Changing a minibinder against a DUF4259 protein

The target is a DUF4259 domain-containing protein from Actinomycetes.

Target sequence: MGAWGSGPFENDGAGDLIASIGHGDFTFESAEWAFEDDYLEVDGGQIAVALLELVLIVRADRKRDPAVEELALDAFADALTSERLTWLIEMVERTIASTDSELFELWDEQGPEELAAWRIPVVDGLEDLRVLSV

Starting binder: DEDDSDLDLVRRFERAFEQFMRYSPDEPNPEEYFKDLYRSYWREYKRRRRRRREESSGSESEEEKERRRRERKEVRRRFFVRQMQFRRFLRRR

Structure prediction before any mutation:
Amino acid sequence: MGAWGSGPFENDGAGDLIASIGHGDFTFESAEWAFEDDYLEVDGGQIAVALLELVLIVRADRKRDPAVEELALDAFADALTSERLTWLIEMVERTIASTDSELFELWDEQGPEELAAWRIPVVDGLEDLRVLSV
Amino acid sequence: DEDDSDLDLVRRFERAFEQFMRYSPDEPNPEEYFKDLYRSYWREYKRRRRRRREESSGSESEEEKERRRRERKEVRRRFFVRQMQFRRFLRRR
């Protein structure tokens, strides 16, 4: 366990996010830089997917990934607004799109099985997020 | 004209990674070793990218901007490919 994989926290972009939350330094504004370009670079996509999983943990009782089991999420949870959930839906949609997403492209290069293993859980989580944002 | 390009950086990462994969000793925690190796090079890449954004002016041609974008994509792709190689190595162990 703990190997680099296709899970939401099994990457370096998510690692940086987790560290900033743990230090109390995370803000949604601090993540906006990663999404400024129409072309979404890999670390932006990783941030979007990691944020999705964190929202599901705090709002939908999603089982905590071991990577974030000890992470204090009270401040993160308190920062969630409907506007921020809507923004996150859009950034996850960008991440899983077949165009203008570097993370999609990199997984696609690994073949259809690897792409699906990464993408399907993200699509499922996005659907759950949409229910929460109503 | 630059003393070390981002492509040179990722090549050094790749050489260190290949050396680890082929000639590594009985490393008791190979996953942590790889993570530390990857992070040291990736942090340097991100530091360089941030510095260039701060120094960049708006005078670059669209052709030059596109060339630099393609180069950065290739660098990031090569980092990703070595992560995938390492995952396959761990699965076999």

All structures and effects on binding here are computed predictions, not measurements.

How does a binder carrying Arg49Lys and Arg91Glu compare with the starting design in predicted affinity?

Result: It outperforms the start and becomes the current lead. In the binder's second helix, Lys49 keeps the salt bridge to target Glu41 and adds target Asp43, which may help. In the third helix, Glu91 gives up the bridge to target Glu114.

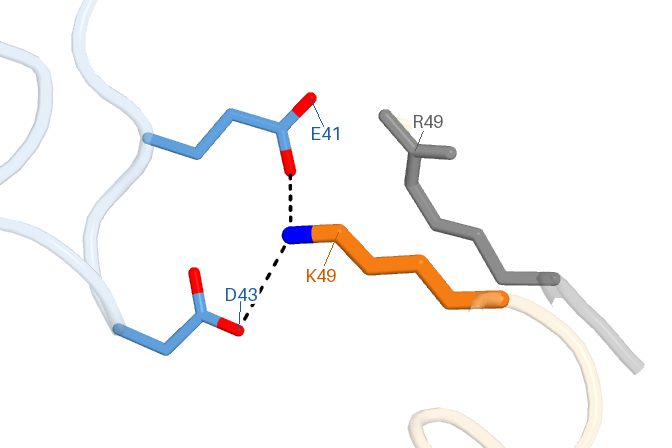
Arg49Lys beside target Glu41 and Asp43, with the old side chain gray, the new one orange and target residues blue. Here and below, any dashes link polar atoms that lie close in one sampled model; the text follows the consensus of the predictions, so the two can differ.

Do Glu18Arg and Arg76Thr make predicted binding tighter, looser or the same?

Result: About the same, so neither is kept. Position 18, in the first helix, stays off the target. Third-helix Thr76 still touches target Val42 and Glu102 but loses arginine's bridges to Glu41 and Glu102. Binder Arg72 picks up target Glu41, perhaps compensating.

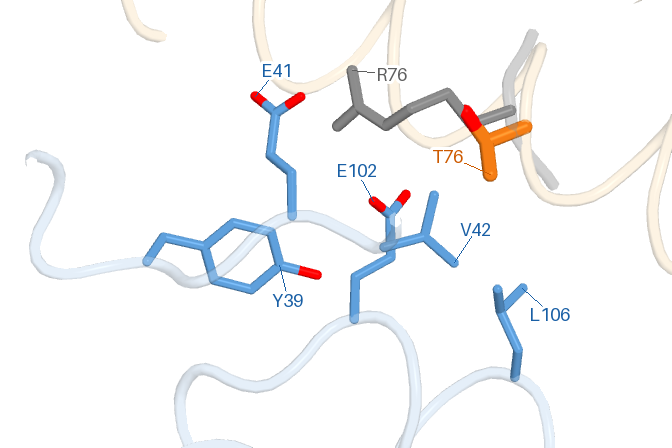
Arg76Thr with target Glu41, Val42 and Glu102.

With Tyr38Gly and Arg87Tyr, is the modelled binder stronger or weaker than the current lead?

Result: Weaker. Glycine removes a second-helix ring that rested against target Trp4 and Asp12. Third-helix Tyr87 still meets target Trp4 but loses arginine's hydrogen bond to its backbone and the bridge to Glu114. Either change could be responsible.

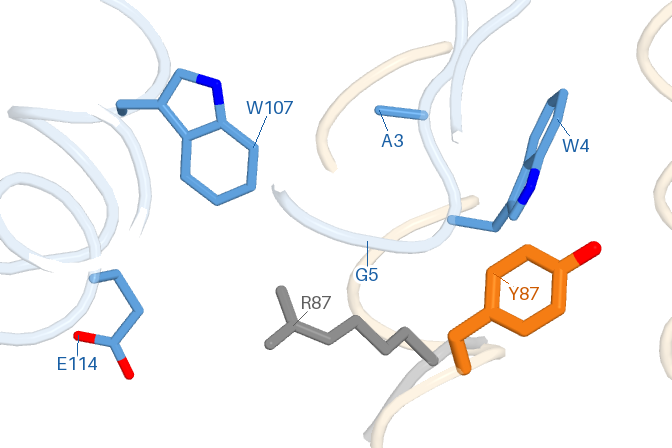
Arg87Tyr with target Trp4, Gly5 and Glu114.

Do Arg53Ile and Arg87Tyr weaken or strengthen the predicted grip?

Result: They weaken it. Second-helix Arg53 lay against target Trp33, a contact the shorter isoleucine loses. As in the previous mutant, Tyr87 forgoes arginine's polar contacts and binder Phe34 leaves target Trp4, which casts suspicion on the shared change.

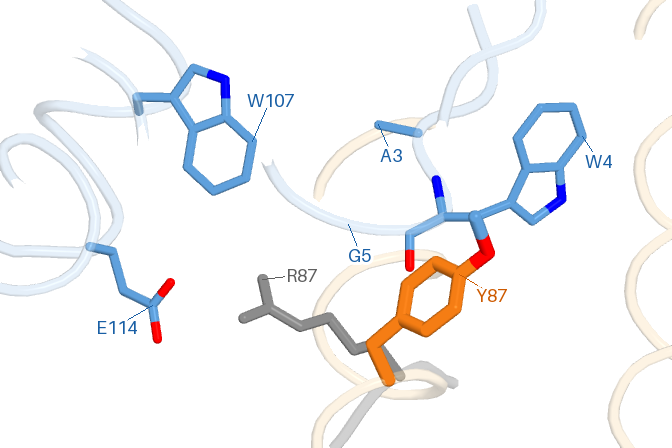
Arg87Tyr near target Ala3, Trp4 and Glu114.

Is computed binding diminished by Lys46Tyr and Arg77Lys?

Result: Yes, diminished. Second-helix Tyr46 trades a salt bridge with target Asp16 for contact with Trp33 and Asp43. Third-helix Lys77 stays against target Leu106 and adds a bridge to Glu109. Losing the charge beside Asp16 may outweigh these gains.

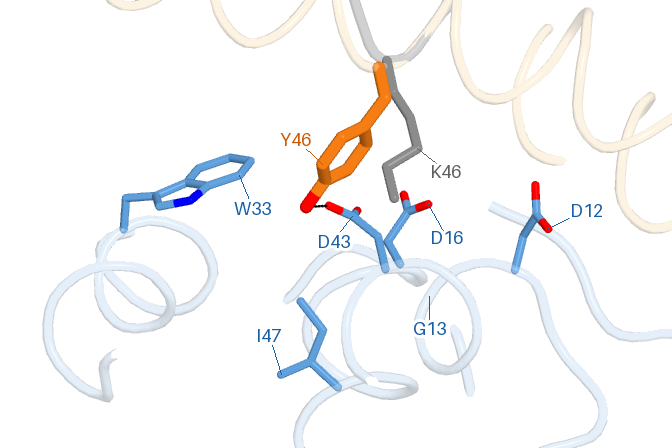
Lys46Tyr with target Asp16, Trp33 and Asp43.

Are Met84His and Arg88Gln bad news for predicted binding?

Result: Yes, it suffers. In the third helix, His84 hydrogen-bonds to target Gln110 and touches Glu114, but loses methionine's contact with Trp107. Gln88 drops arginine's hydrogen bond to target Gln110. A flexible, nonpolar side chain may suit Trp107 better.

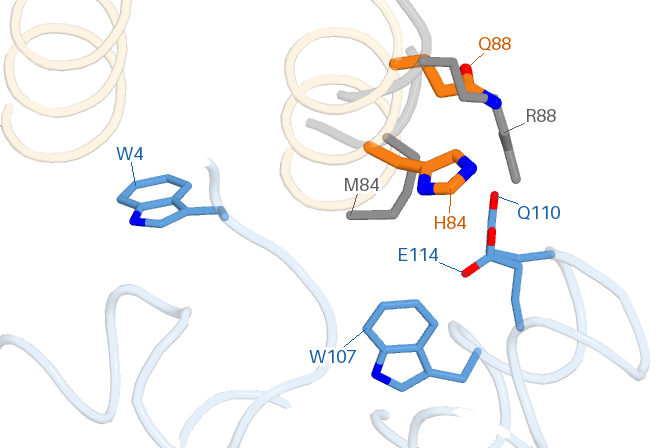
Met84His and Arg88Gln with target Trp107, Gln110 and Glu114.

How does the Lys49Arg, Arg76Pro mutant compare with the current lead in expected affinity?

Result: It falls far short. Arg49 bridges target Glu41, Asp43 and Glu102, while Pro76 retains only a contact with Glu102. Since threonine was tolerated at 76, the likelier problem is proline disrupting the helix.

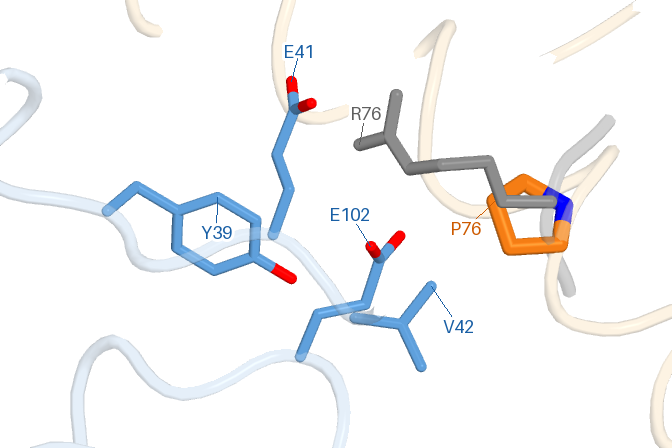
Arg76Pro with target Glu41, Val42 and Glu102.

What is the computed verdict on Phe80Tyr with Met84Gln: tighter, looser or the same?

Result: Much looser. Third-helix Phe80 nestled against target Leu106, Trp107 and Gln110, whereas tyrosine keeps only Leu106. Gln84 also loses target Trp107. Both changes add polarity where the target seems to prefer nonpolar partners.

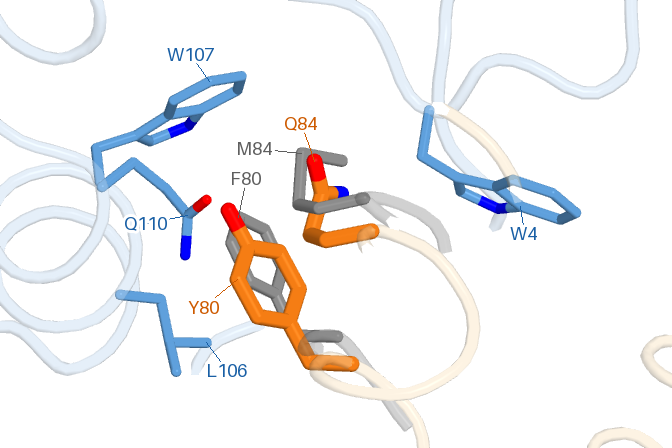
Phe80Tyr and Met84Gln with target Leu106, Trp107 and Gln110.

Do Lys73Phe and Arg77Lys give a stronger or weaker predicted binder?

Result: A much weaker one. Third-helix Lys73 hydrogen-bonded to target Tyr39 and bridged Glu105. Phenylalanine instead lies among target Glu102, Glu105, Leu106 and Glu109, with no charge to complement the acids, probably a poor trade. Lys77 shifts from target Leu106 to Glu109.

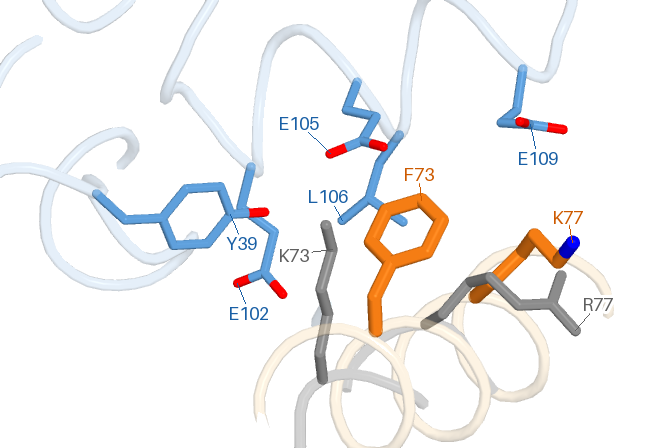
Lys73Phe and Arg77Lys with target Tyr39, Glu105, Leu106 and Glu109.

What do Arg53Trp and Met84Thr do to the modelled grip?

Result: They weaken it greatly, and the binder cannot be placed reliably, so new contacts are unknown. The old residues touched target Trp33 and Trp107, respectively. Short, branched threonine may fail to replace methionine, but the bulky Trp53 could also be responsible.

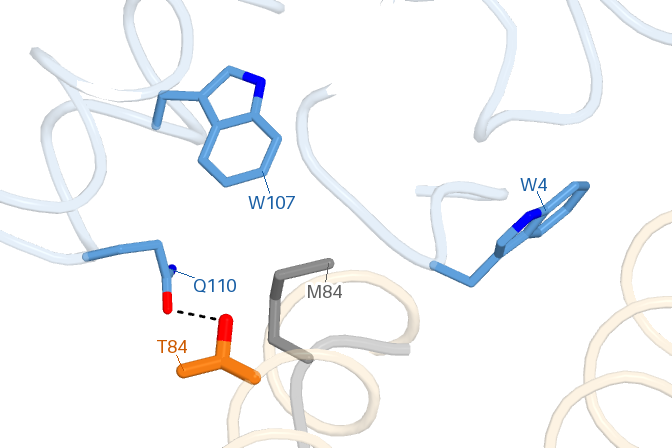
Met84Thr with target Trp107 and Gln110.

Does predicted binding diminish with Phe80Val and Gln83Phe?

Result: Yes, sharply, and again no trustworthy arrangement emerges. Valine shrinks the side chain facing target Leu106 and Trp107, while phenylalanine enlarges the third-helix residue touching target Trp4. A cavity or crowding is plausible, but neither is established.

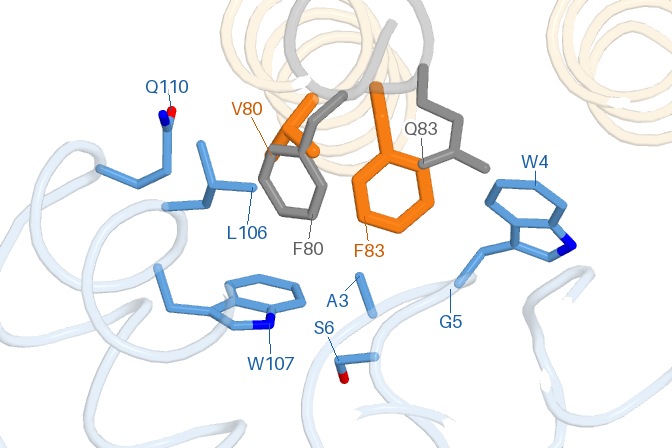
Phe80Val and Gln83Phe with target Trp4, Leu106 and Trp107.

Do Arg76Lys and Arg77Asn spell trouble for binding in the prediction?

Result: Yes, serious trouble, with the binder's placement uncertain. Lysine preserves the charge facing target Glu41 and Glu102, which the threonine mutant did without anyway. That points tentatively to Asn77, a poor helix former that may be too short for target Leu106.

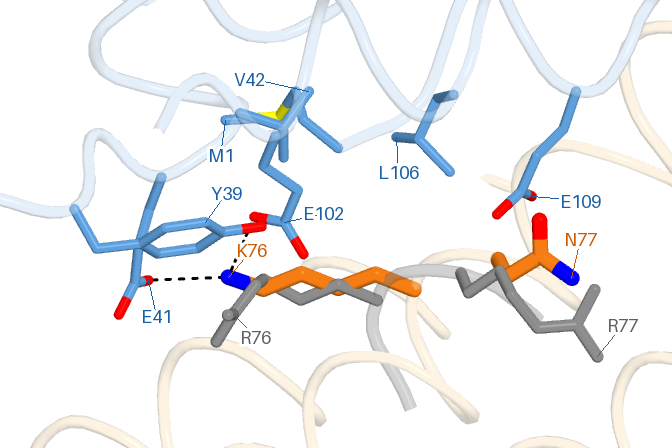
Arg76Lys and Arg77Asn with target Glu41, Glu102 and Leu106.

How does the Arg69Leu, Arg76Thr mutant measure up in predicted affinity?

Result: It outperforms the current lead and replaces it. Third-helix Arg69 had no lasting contact, but leucine settles against target Tyr39 and Glu41. Thr76 again touches target Val42 and Glu102, while binder Arg72 and Arg43 gain bridges to target Glu41 and Asp12, respectively. Arg76Thr brought no gain alongside Glu18Arg, so leucine's nonpolar contact probably makes the difference.

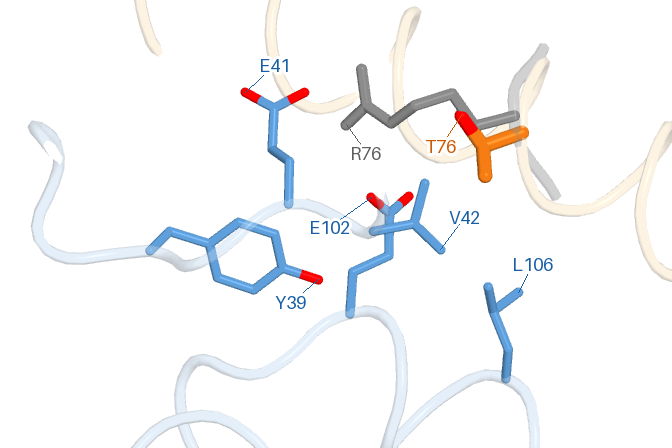
Arg76Thr near target Tyr39, Glu41, Val42 and Glu102.

With Arg39Gly and Arg50Ala, is modelled binding tighter, looser or unchanged?

Result: Looser. Both sit in the second helix, where position 50 has no regular target partner before or after. Gly39 loses the bridge to target Asp12, as does binder Arg43. Glycine may also destabilize the helix.

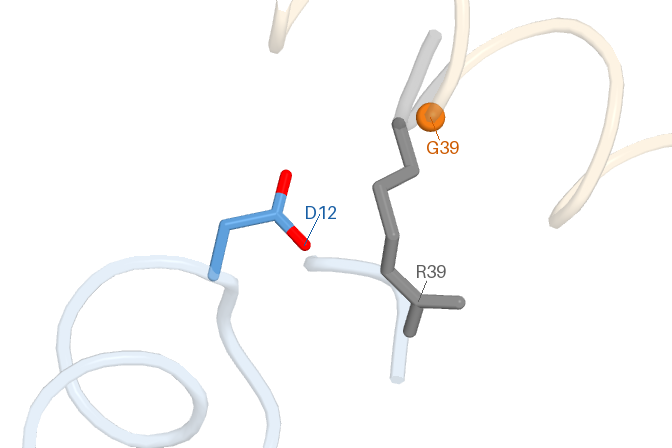
Arg39Gly with target Asp12.

Is the Val10Leu, Lys35Leu mutant expected to be a stronger binder or a weaker one?

Result: Neither; it binds about equivalently and is not kept. First-helix position 10 remains off the target. Second-helix Leu35 touches target Ala3 and Trp4 just as lysine did, suggesting that this contact needs carbon atoms more than charge.

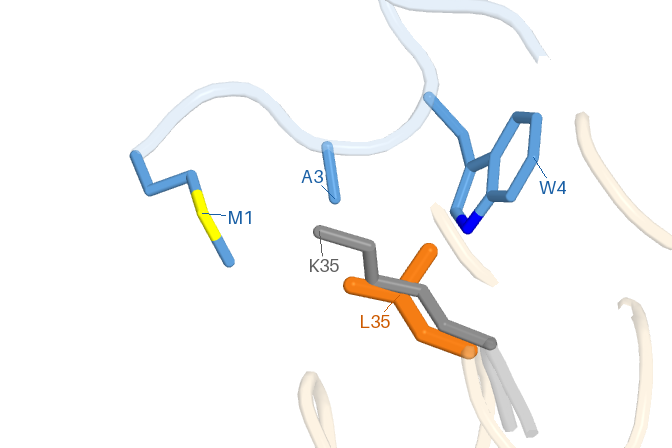
Lys35Leu with target Ala3 and Trp4.

Do Phe34Ala and Lys49His strengthen or weaken the computed grip?

Result: They weaken it greatly. Alanine removes a second-helix ring from target Trp4. Histidine, usually uncharged, replaces lysine's bridges to target Glu41 and Asp43 with a hydrogen bond to Glu41. Both losses could matter.

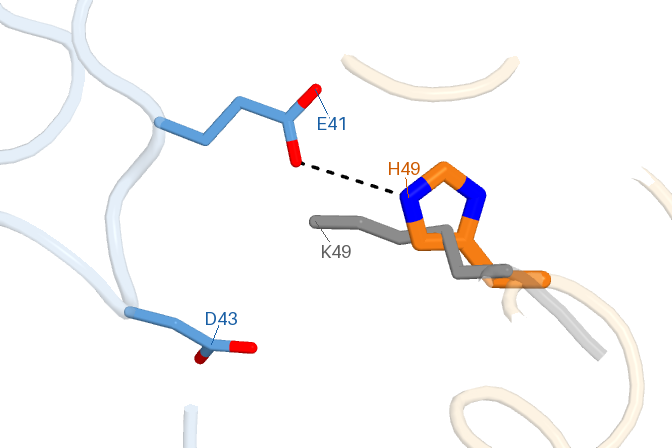
Lys49His with target Glu41 and Asp43.

Is predicted binding reduced by Arg72Asn and Arg77Lys?

Result: Yes, reduced. Third-helix Asn72 only grazes target Glu41 and Glu102, losing arginine's bridge to Glu41. Lys77 keeps target Leu106 and bridges Glu109, apparently without making up the loss. Every mutant containing Arg77Lys fares worse, although it is never tested alone.

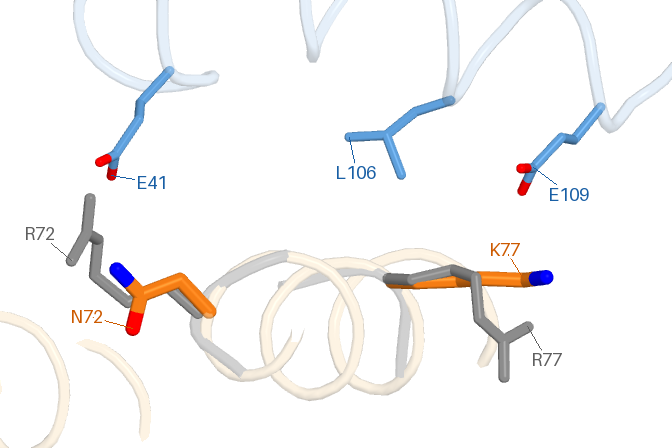
Arg77Lys and Arg72Asn with target Glu41, Leu106 and Glu109.

The best design overall carries Arg49Lys, Arg69Leu, Arg76Thr and Arg91Glu. It is predicted to bind far better than the start, with a confidently modelled interface.

Final binder: DEDDSDLDLVRRFERAFEQFMRYSPDEPNPEEYFKDLYRSYWREYKRRKRRRREESSGSESEEEKERRLRERKEVTRRFFVRQMQFRRFLERR

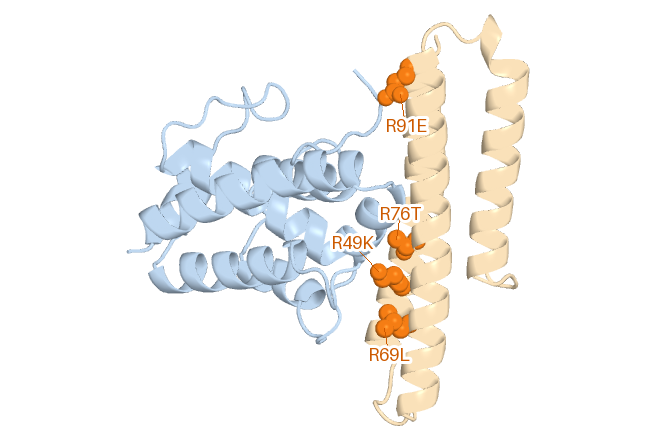
The final complex, with the target pale blue, the binder pale orange and side chains that differ from the start as orange spheres.

Because changes come in pairs, preferences at single positions are inferences. The predictions favor nonpolar side chains against the target's aromatic residues: binder Phe34 and Tyr38 at Trp4, Phe80 and Met84 at Trp107, and Leu69 at Tyr39. Around these, they favor positive charges facing the target's acids: binder Arg39, Arg43 and Lys46 toward Asp12 and Asp16, Lys49 and Arg72 toward Glu41, and Lys73 toward Glu105. Arginine also appears preferable at binder positions 53, 77 and 87, whereas 76 accepts threonine and 35 accepts leucine.

The predictions discourage glycine or proline in the binding helices, smaller or more polar residues at binder positions 34, 80 and 84, and aromatic rings in place of the lysines that meet the target's acids.